Recognition of a DUF3263 protein by an antibody Fv

The starting design is an antibody Fv that sits across a largely helical face of a DUF3263 domain-containing protein from an Acidimicrobiia bacterium.

Target sequence: MLTSLERSLLDFERWWWWLPGPKDRDIQVAFGFGAAHYYRLMRGLLDEPAAFAYDPLTVLRLRRVRERVAGSAARKVGDLR

Starting design: VH: QVQLVQSGAEVKKPGSSVKVSCKASGGSISNGLISWVRQAPGQGLEWMGWIYAYYGLANYAQKFQGRVIITADESSNTAYMELNSLKSEDTAVYYCAKTEGYRDDGEYRPGAGPFPIWGQGTMVTVSS VL: DIVLTQTPLSLPVSLGDQASISCRSSQSVLSFLGTTFVHWYLQKPGQSPKLLIYKVSNRESGVPDRFSGSGSGTDFTLKISRVEAEDLGVYFCSQMTMPLEFTFGAGTKLELK

Predicted complex (target, then binder):
Amino acid sequence: MLTSLERSLLDFERWWWWLPGPKDRDIQVAFGFGAAHYYRLMRGLLDEPAAFAYDPLTVLRLRRVRERVAGSAARKVGDLR
Amino acid sequence: QVQLVQSGAEVKKPGSSVKVSCKASGGSISNGLISWVRQAPGQGLEWMGWIYAYYGLANYAQKFQGRVIITADESSNTAYMELNSLKSEDTAVYYCAKTEGYRDDGEYRPGAGPFPIWGQGTMVTVSS
Amino acid sequence: DIVLTQTPLSLPVSLGDQASISCRSSQSVLSFLGTTFVHWYLQKPGQSPKLLIYKVSNRESGVPDRFSGSGSGTDFTLKISRVEAEDLGVYFCSQMTMPLEFTFGAGTKLELK
Repeated sequence: MLTSLERSLLDFERWWWWLPGPKDRDIQVAFGFGAAHYYRLMRGLLDEPAAFAYDPLTVLRLRRVRERVAGSAARKVGDLR
Repeated sequence: QVQLVQSGAEVKKPGSSVKVSCKASGGSISNGLISWVRQAPGQGLEWMGWIYAYYGLANYAQKFQGRVIITADESSNTAYMELNSLKSEDTAVYYCAKTEGYRDDGEYRPGAGPFPIWGQGTMVTVSS
Repeated sequence: DIVLTQTPLSLPVSLGDQASISCRSSQSVLSFLGTTFVHWYLQKPGQSPKLLIYKVSNRESGVPDRFSGSGSGTDFTLKISRVEAEDLGVYFCSQMTMPLEFTFGAGTKLELK
């Protein structure tokens, strides 16, 4: 039950993780909107059962990134370069 | 510079298991992927799977799913590949290989899939 | 299920010759934001594979400029402008697919006539 945009967000994460970046520029190129909006959409998506069903490896990775970022919250919030 | 040193050659019987180690020095196994690639005598390279130790994520080639387990121990800076239910066609040299990773504020990201760093290989012979 | 087909499987040469090795993918190799994940390795007898070319055309540090890579879509090529004795061995192409799997070609043996 993922929207077309939600699938595109997960597909971007699947590929982008392997590229040097910078992520904010690449988000703008891929979607036409900024990184703050992108991360807001991703936060809403990450715990959806449909997201896990669509791409379990990417979703597991992003959840583990969130766990490590929570342990480092004072330094950087949700922004990966 | 990063180096990978593998455990020594092994001779195994069909039906048994083998566990090969791959110890990194000069860098962390958490900085990039560790892949396992095998080469049967006179044959080409066959990718078996990878582990990304930093997040505890592993992925396996379809052919080996259910028979291979790839693990890592960050405290000893060592990756392992265990292959179960050995058959004679599993006779091969087993290599570990590592990507260069990117580091981004407390997070490692693996590089895009070239393997610039290889272990010396471990010969595993499966015979009756 | 992507297959990489290398041709030729054996390439006899004289030193100083130009050599060309082909790698064809059974499906178009994905390109993401202008990046194609096709790589080339050389394995000399008794040694581990060694990275030569990454992402189609980039030479790894220390690789001589007589090695060049090119290609797009399904067809990729490694060229050696003047073969030297140290270049002899087996060349493998490889690619990455999603979800994060790797495939190798069968190899091309570069050997003296």

All structures and binding outcomes here are computational estimates, and none has been measured. Binder residues are marked heavy or light and numbered sequentially along each chain, without an antibody numbering scheme.

The light chain's first and third loops gather around target W15, W18 and L19. The third heavy loop lies along target W16 to P20, while the second meets a helix carrying target L57, R61, R64 and R68. Each candidate is made from the best design so far, called the parent, and compared with it.

Given heavy R109->Y and P110->N, the binder is predicted to bind less readily. In the parent, the arginine lies against target W16 and W17 and hydrogen bonds to the backbone of W17 and L19, while the proline rests on W17 and W18. The candidate has no reliable pose, so the loss of these interactions is only an inference.

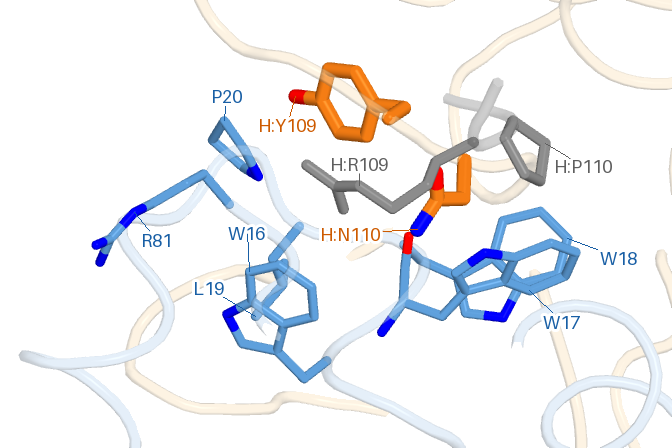
Heavy R109->Y and P110->N laid onto the parent's pose near target W16 to P20, with old side chains gray, new ones orange and target residues blue. In every panel, a dashed line is a polar contact in that particular model; some don't hold up in repeat predictions, and the text doesn't count them.

Once heavy G106->Y and A112->G are in place, the binder is modelled to bind more tightly. Both lie in the third heavy loop. The tyrosine reaches target V69, where glycine had no lasting contact. Heavy position 112 lets go of target W18, but heavy T99 now meets that residue, and the backbone of heavy Y108 hydrogen bonds to target W17. Added nonpolar contact and a freer loop may both help. This candidate becomes the parent.

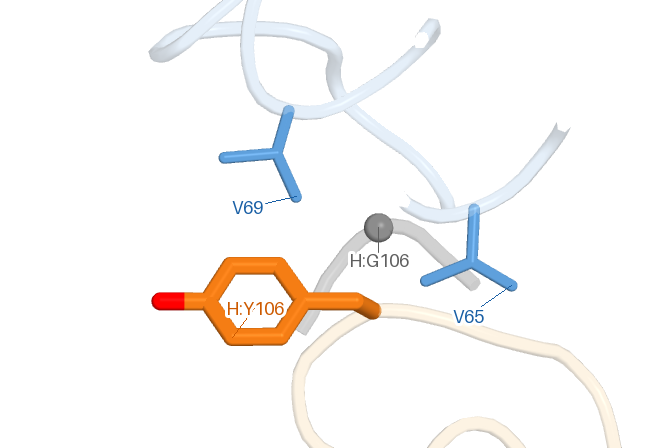
Heavy G106->Y near target V65 and V69, with the old binder laid onto the new pose.

Heavy Y55->T with light F37->Y is predicted to impair binding. The parent's tyrosine, in the second heavy loop, spans target R61, R64 and V65, and its phenylalanine, in the first light loop, sits among target W15, W18 and L19. Threonine has less reach, and a new hydroxyl may be costly in nonpolar surroundings, but the pose is too uncertain to settle either idea.

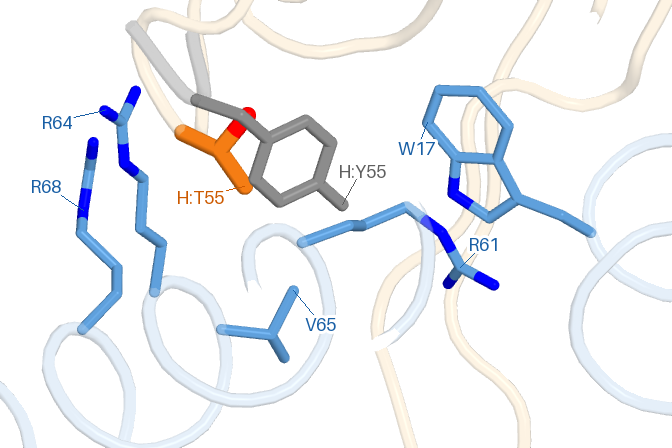
Heavy Y55->T beside target W17, R61, R64, V65 and R68.

With heavy Y102->S and R109->W, predicted binding deteriorates sharply against the parent. Heavy Y102 only grazes target L19 and P20, whereas heavy R109 bonds to the backbone of target W16, W17 and L19. Tryptophan cannot reproduce arginine's fan of hydrogen bond donors, which makes it the likelier cause, although no dependable pose emerges.

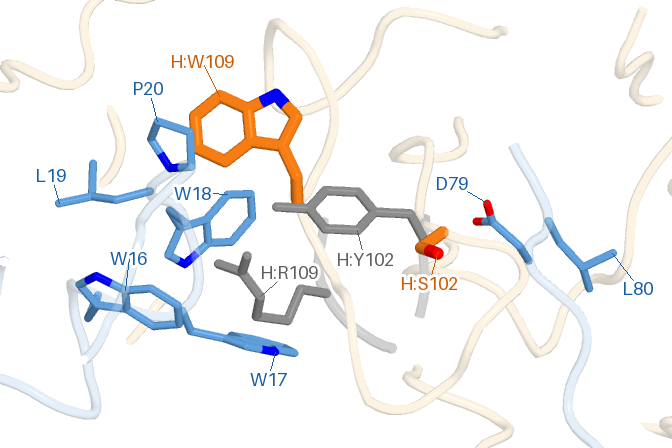
Heavy R109->W and Y102->S laid onto the parent's pose near target W16 to P20.

The computed result for heavy Y55->D with R109->F is much weaker binding. Aspartate might seem suited to target R61 and R64, but it gives up the broad ring that lies against them. Phenylalanine's side chain has no donor for the target backbone. The candidate cannot be placed with confidence, and either loss could contribute.

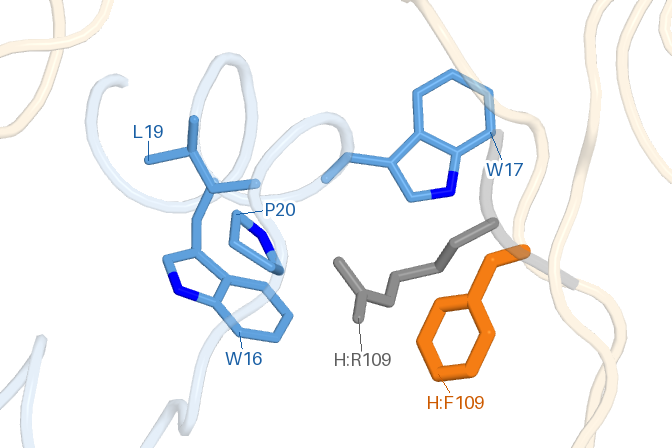
Heavy R109->F laid onto the parent's pose beside target W16, W17, L19 and P20.

Heavy G56->L with L57->G is expected to weaken binding. In the parent's second heavy loop, the glycine backbone hydrogen bonds to target R64 and the leucine covers target L60, R61 and R64. Swapping them may strain the turn and uncover the helix, though there is no trustworthy pose to show it.

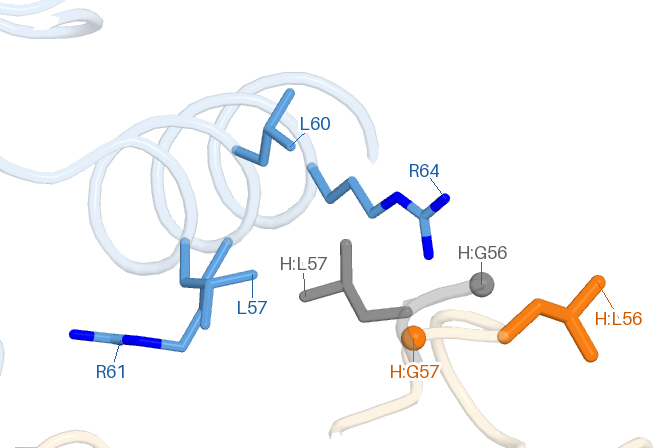
Heavy G56->L and L57->G near target L57, L60, R61 and R64.

Carrying heavy L33->F and Y54->L, the binder is predicted to bind about as before. The phenylalanine, in the first heavy loop, keeps the contact with target W18. The new leucine still lies against target R68, without the former backbone hydrogen bond. Light L33 and P99 gain contacts, while heavy R109 loses its bond to target W17. The changes may offset one another, and the parent is retained.

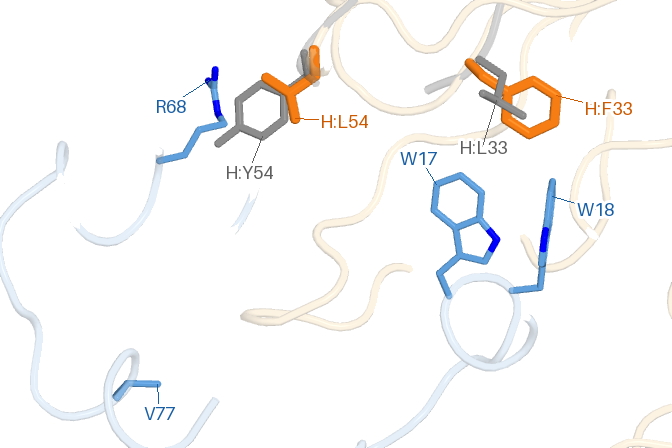
Heavy L33->F and Y54->L with target W17, W18 and R68.

Once heavy Y55->R and light L30->K are introduced, the modelled binder holds the target more loosely. The first puts a positive charge where tyrosine meets target R61 and R64, and the second replaces a leucine resting on target W15. Repulsion and poorer nonpolar packing are plausible reasons, but the candidate's placement is unresolved.

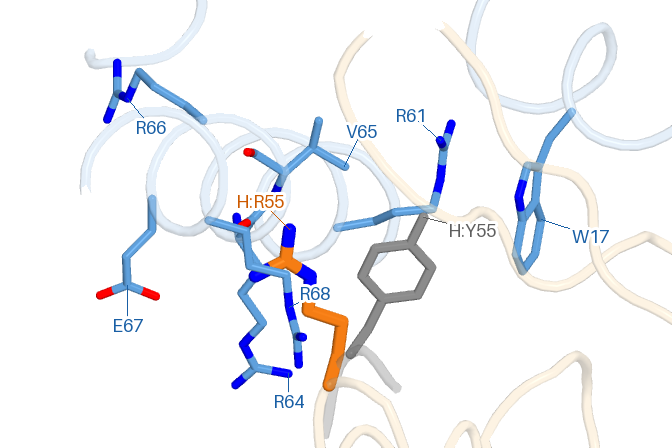
Heavy Y55->R laid onto the parent's pose near target W17, R61, R64, V65 and R68.

Heavy Y102->I with Y108->I is a predicted improvement. Heavy position 102 gives up its faint contact with target L19 and P20, and heavy position 108 trades a backbone hydrogen bond to target W17 for a glancing touch. Elsewhere, heavy Y106 gains packing against target R68 and a hydrogen bond to S72, although heavy Y55 leaves target R64 and V65 and heavy R109 loses its bond to target W17. The isoleucines' own contacts do not explain the gain, which may come from the loop resettling. Both are carried forward in the new parent.

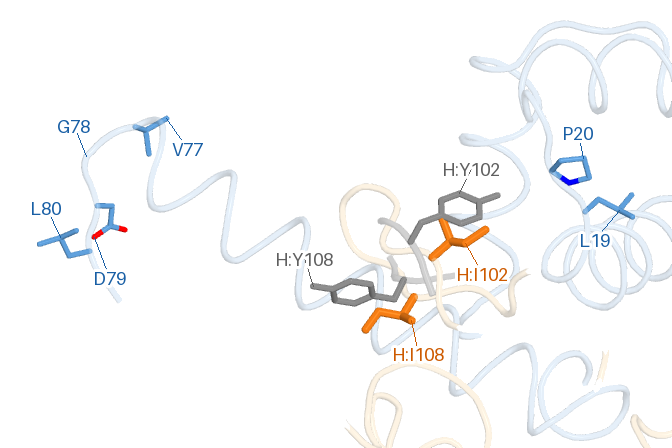
Heavy Y102->I and Y108->I with target L19, P20 and V77 to L80.

With heavy R109->F alone, computed binding falls far below the parent's. The ring still touches target W17 but loses W16 and the hydrogen bond to the L19 backbone. Heavy Y106 also parts from target R68 and S72. This isolates the arginine and suggests why the aromatic replacements all accompany losses: the site seems to need hydrogen bond donors as well as a flat surface.

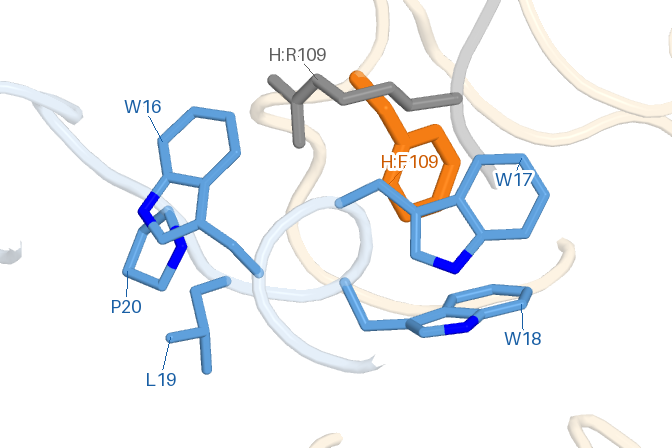
Heavy R109->F beside target W16 to P20.

For light M96->L, the computation gives much tighter binding. Both side chains, in the third light loop, lie against target W15 and W18. Heavy L33 and W50 now reach target W17 and heavy Y52 reaches target R61, while heavy Y55 leaves those residues and heavy Y54 loses its backbone bond to target R68. Leucine is branched and less flexible than methionine, so it may seat the tryptophans better, though its unchanged partners leave the size of the gain unexplained. This candidate becomes the parent.

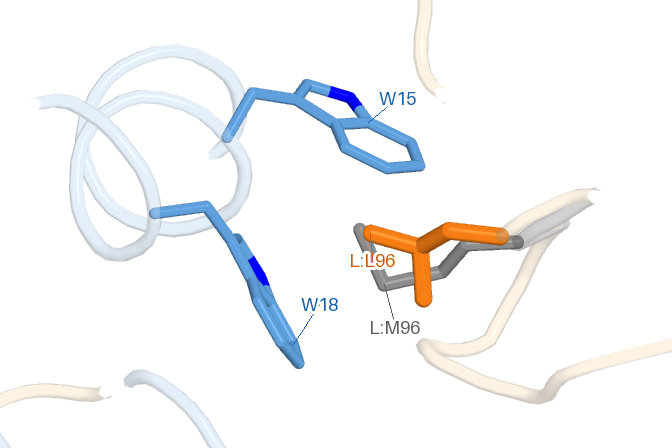
Light M96->L beside target W15 and W18.

Heavy G111->L with light L100->Q is expected to weaken binding. Heavy position 111 has no lasting target contact in either form. Light L100 spreads across target R14, W15, W17 and W18, whereas glutamine keeps only the packing against R14 and adds a hydrogen bond to W18. That bond, and others regained by the second heavy loop, apparently fail to repay the lost nonpolar contact, although the heavy substitution may also cost something.

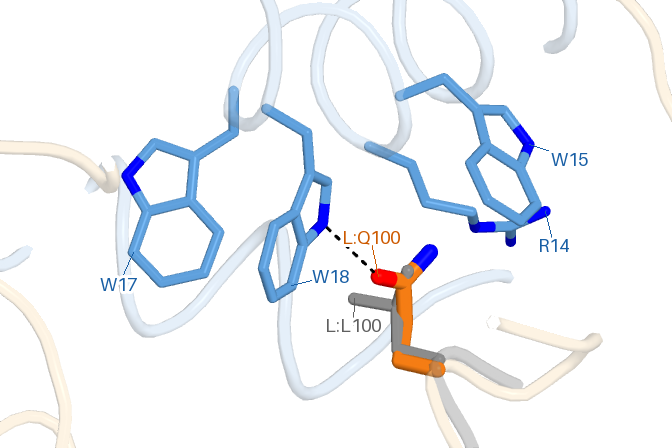
Light L100->Q among target R14, W15, W17 and W18.

Given light M98->P, the binder is predicted to bind far less readily. Methionine lies along target R14 and W15, but proline touches only W15, and nearby light L100 loses target W17. Proline's short reach and constrained backbone probably disturb the fit of the third light loop.

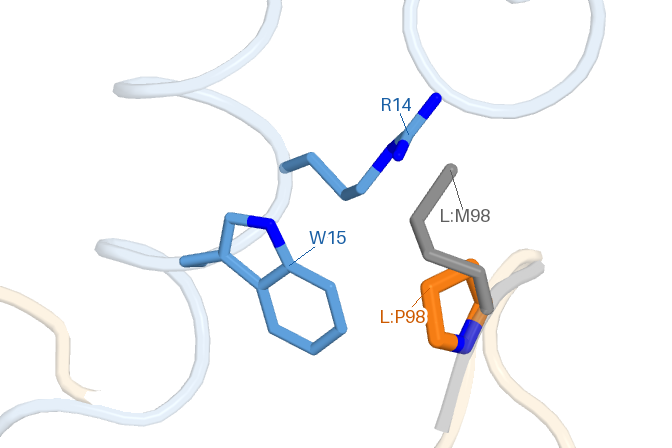
Light M98->P beside target R14 and W15.

Once light L30->P is made, the modelled complex is looser. Leucine in the first light loop rests on target W15, and proline makes no lasting contact. With no other contacts changing, reduced cover for that tryptophan is the simplest explanation.

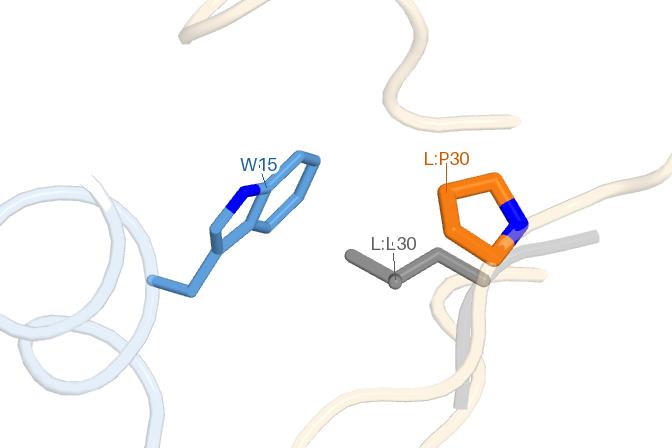
Light L30->P near target W15.

Heavy G111->L with light V38->L is predicted to impair binding. Neither position keeps contact with the target before or after. Even so, heavy Y52 loses target R61, heavy Y54 loses its hydrogen bond to target R68, and light L100 loses target W17. Extra bulk within the binder may displace its loops, but the effect cannot be assigned to either substitution.

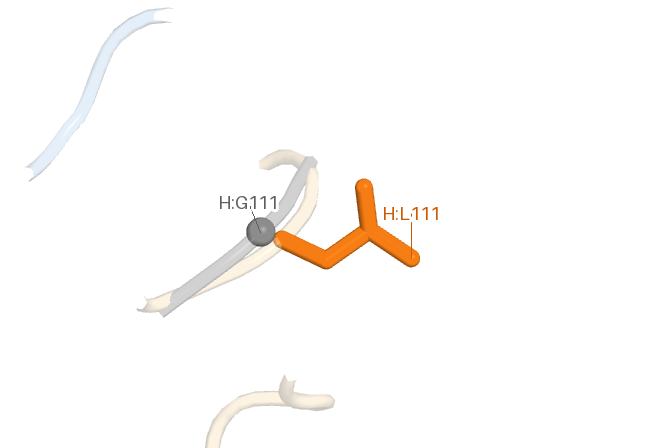
Heavy G111->L, with no target residue close enough to be drawn.

The best design overall combines heavy Y102->I, G106->Y, Y108->I and A112->G with light M96->L. It is predicted to bind far better than the starting design, and its interface is modelled with confidence.

Final design: VH: QVQLVQSGAEVKKPGSSVKVSCKASGGSISNGLISWVRQAPGQGLEWMGWIYAYYGLANYAQKFQGRVIITADESSNTAYMELNSLKSEDTAVYYCAKTEGIRDDYEIRPGGGPFPIWGQGTMVTVSS VL: DIVLTQTPLSLPVSLGDQASISCRSSQSVLSFLGTTFVHWYLQKPGQSPKLLIYKVSNRESGVPDRFSGSGSGTDFTLKISRVEAEDLGVYFCSQLTMPLEFTFGAGTKLELK

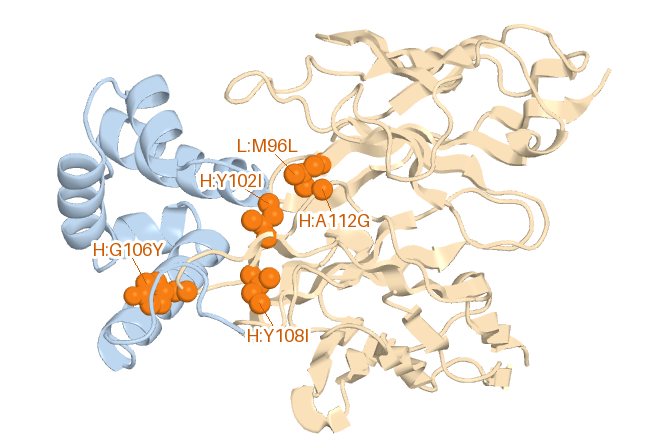
The whole final complex, with the target pale blue, the binder pale orange and the side chains that differ from the start as orange spheres.

The predictions favor a binder that surrounds target W15, W17, W18 and L19 with nonpolar side chains. Leucine at light 96 is the clearest single gain, and it works alongside light L30, F32, F37, M98 and L100. At the edge of this patch, heavy 109 is best left as arginine, which can lie against tryptophans while bonding to the target backbone.

Along the target helix from R61 to V69, the favored design places tyrosines at heavy 55 and 106 and leucine at heavy 57, with heavy E107 forming a salt bridge to target R61. Support for these choices comes only from paired substitutions or the modelled structure, as it does for isoleucine at heavy 102 and 108 and glycine at heavy 112.

The predictions argue against aromatic replacements for heavy R109 and against proline at light 30 or 98. With less certainty, they also discourage small or charged residues at heavy 55, polar groups in the light chain's nonpolar patch, and added bulk at heavy 111.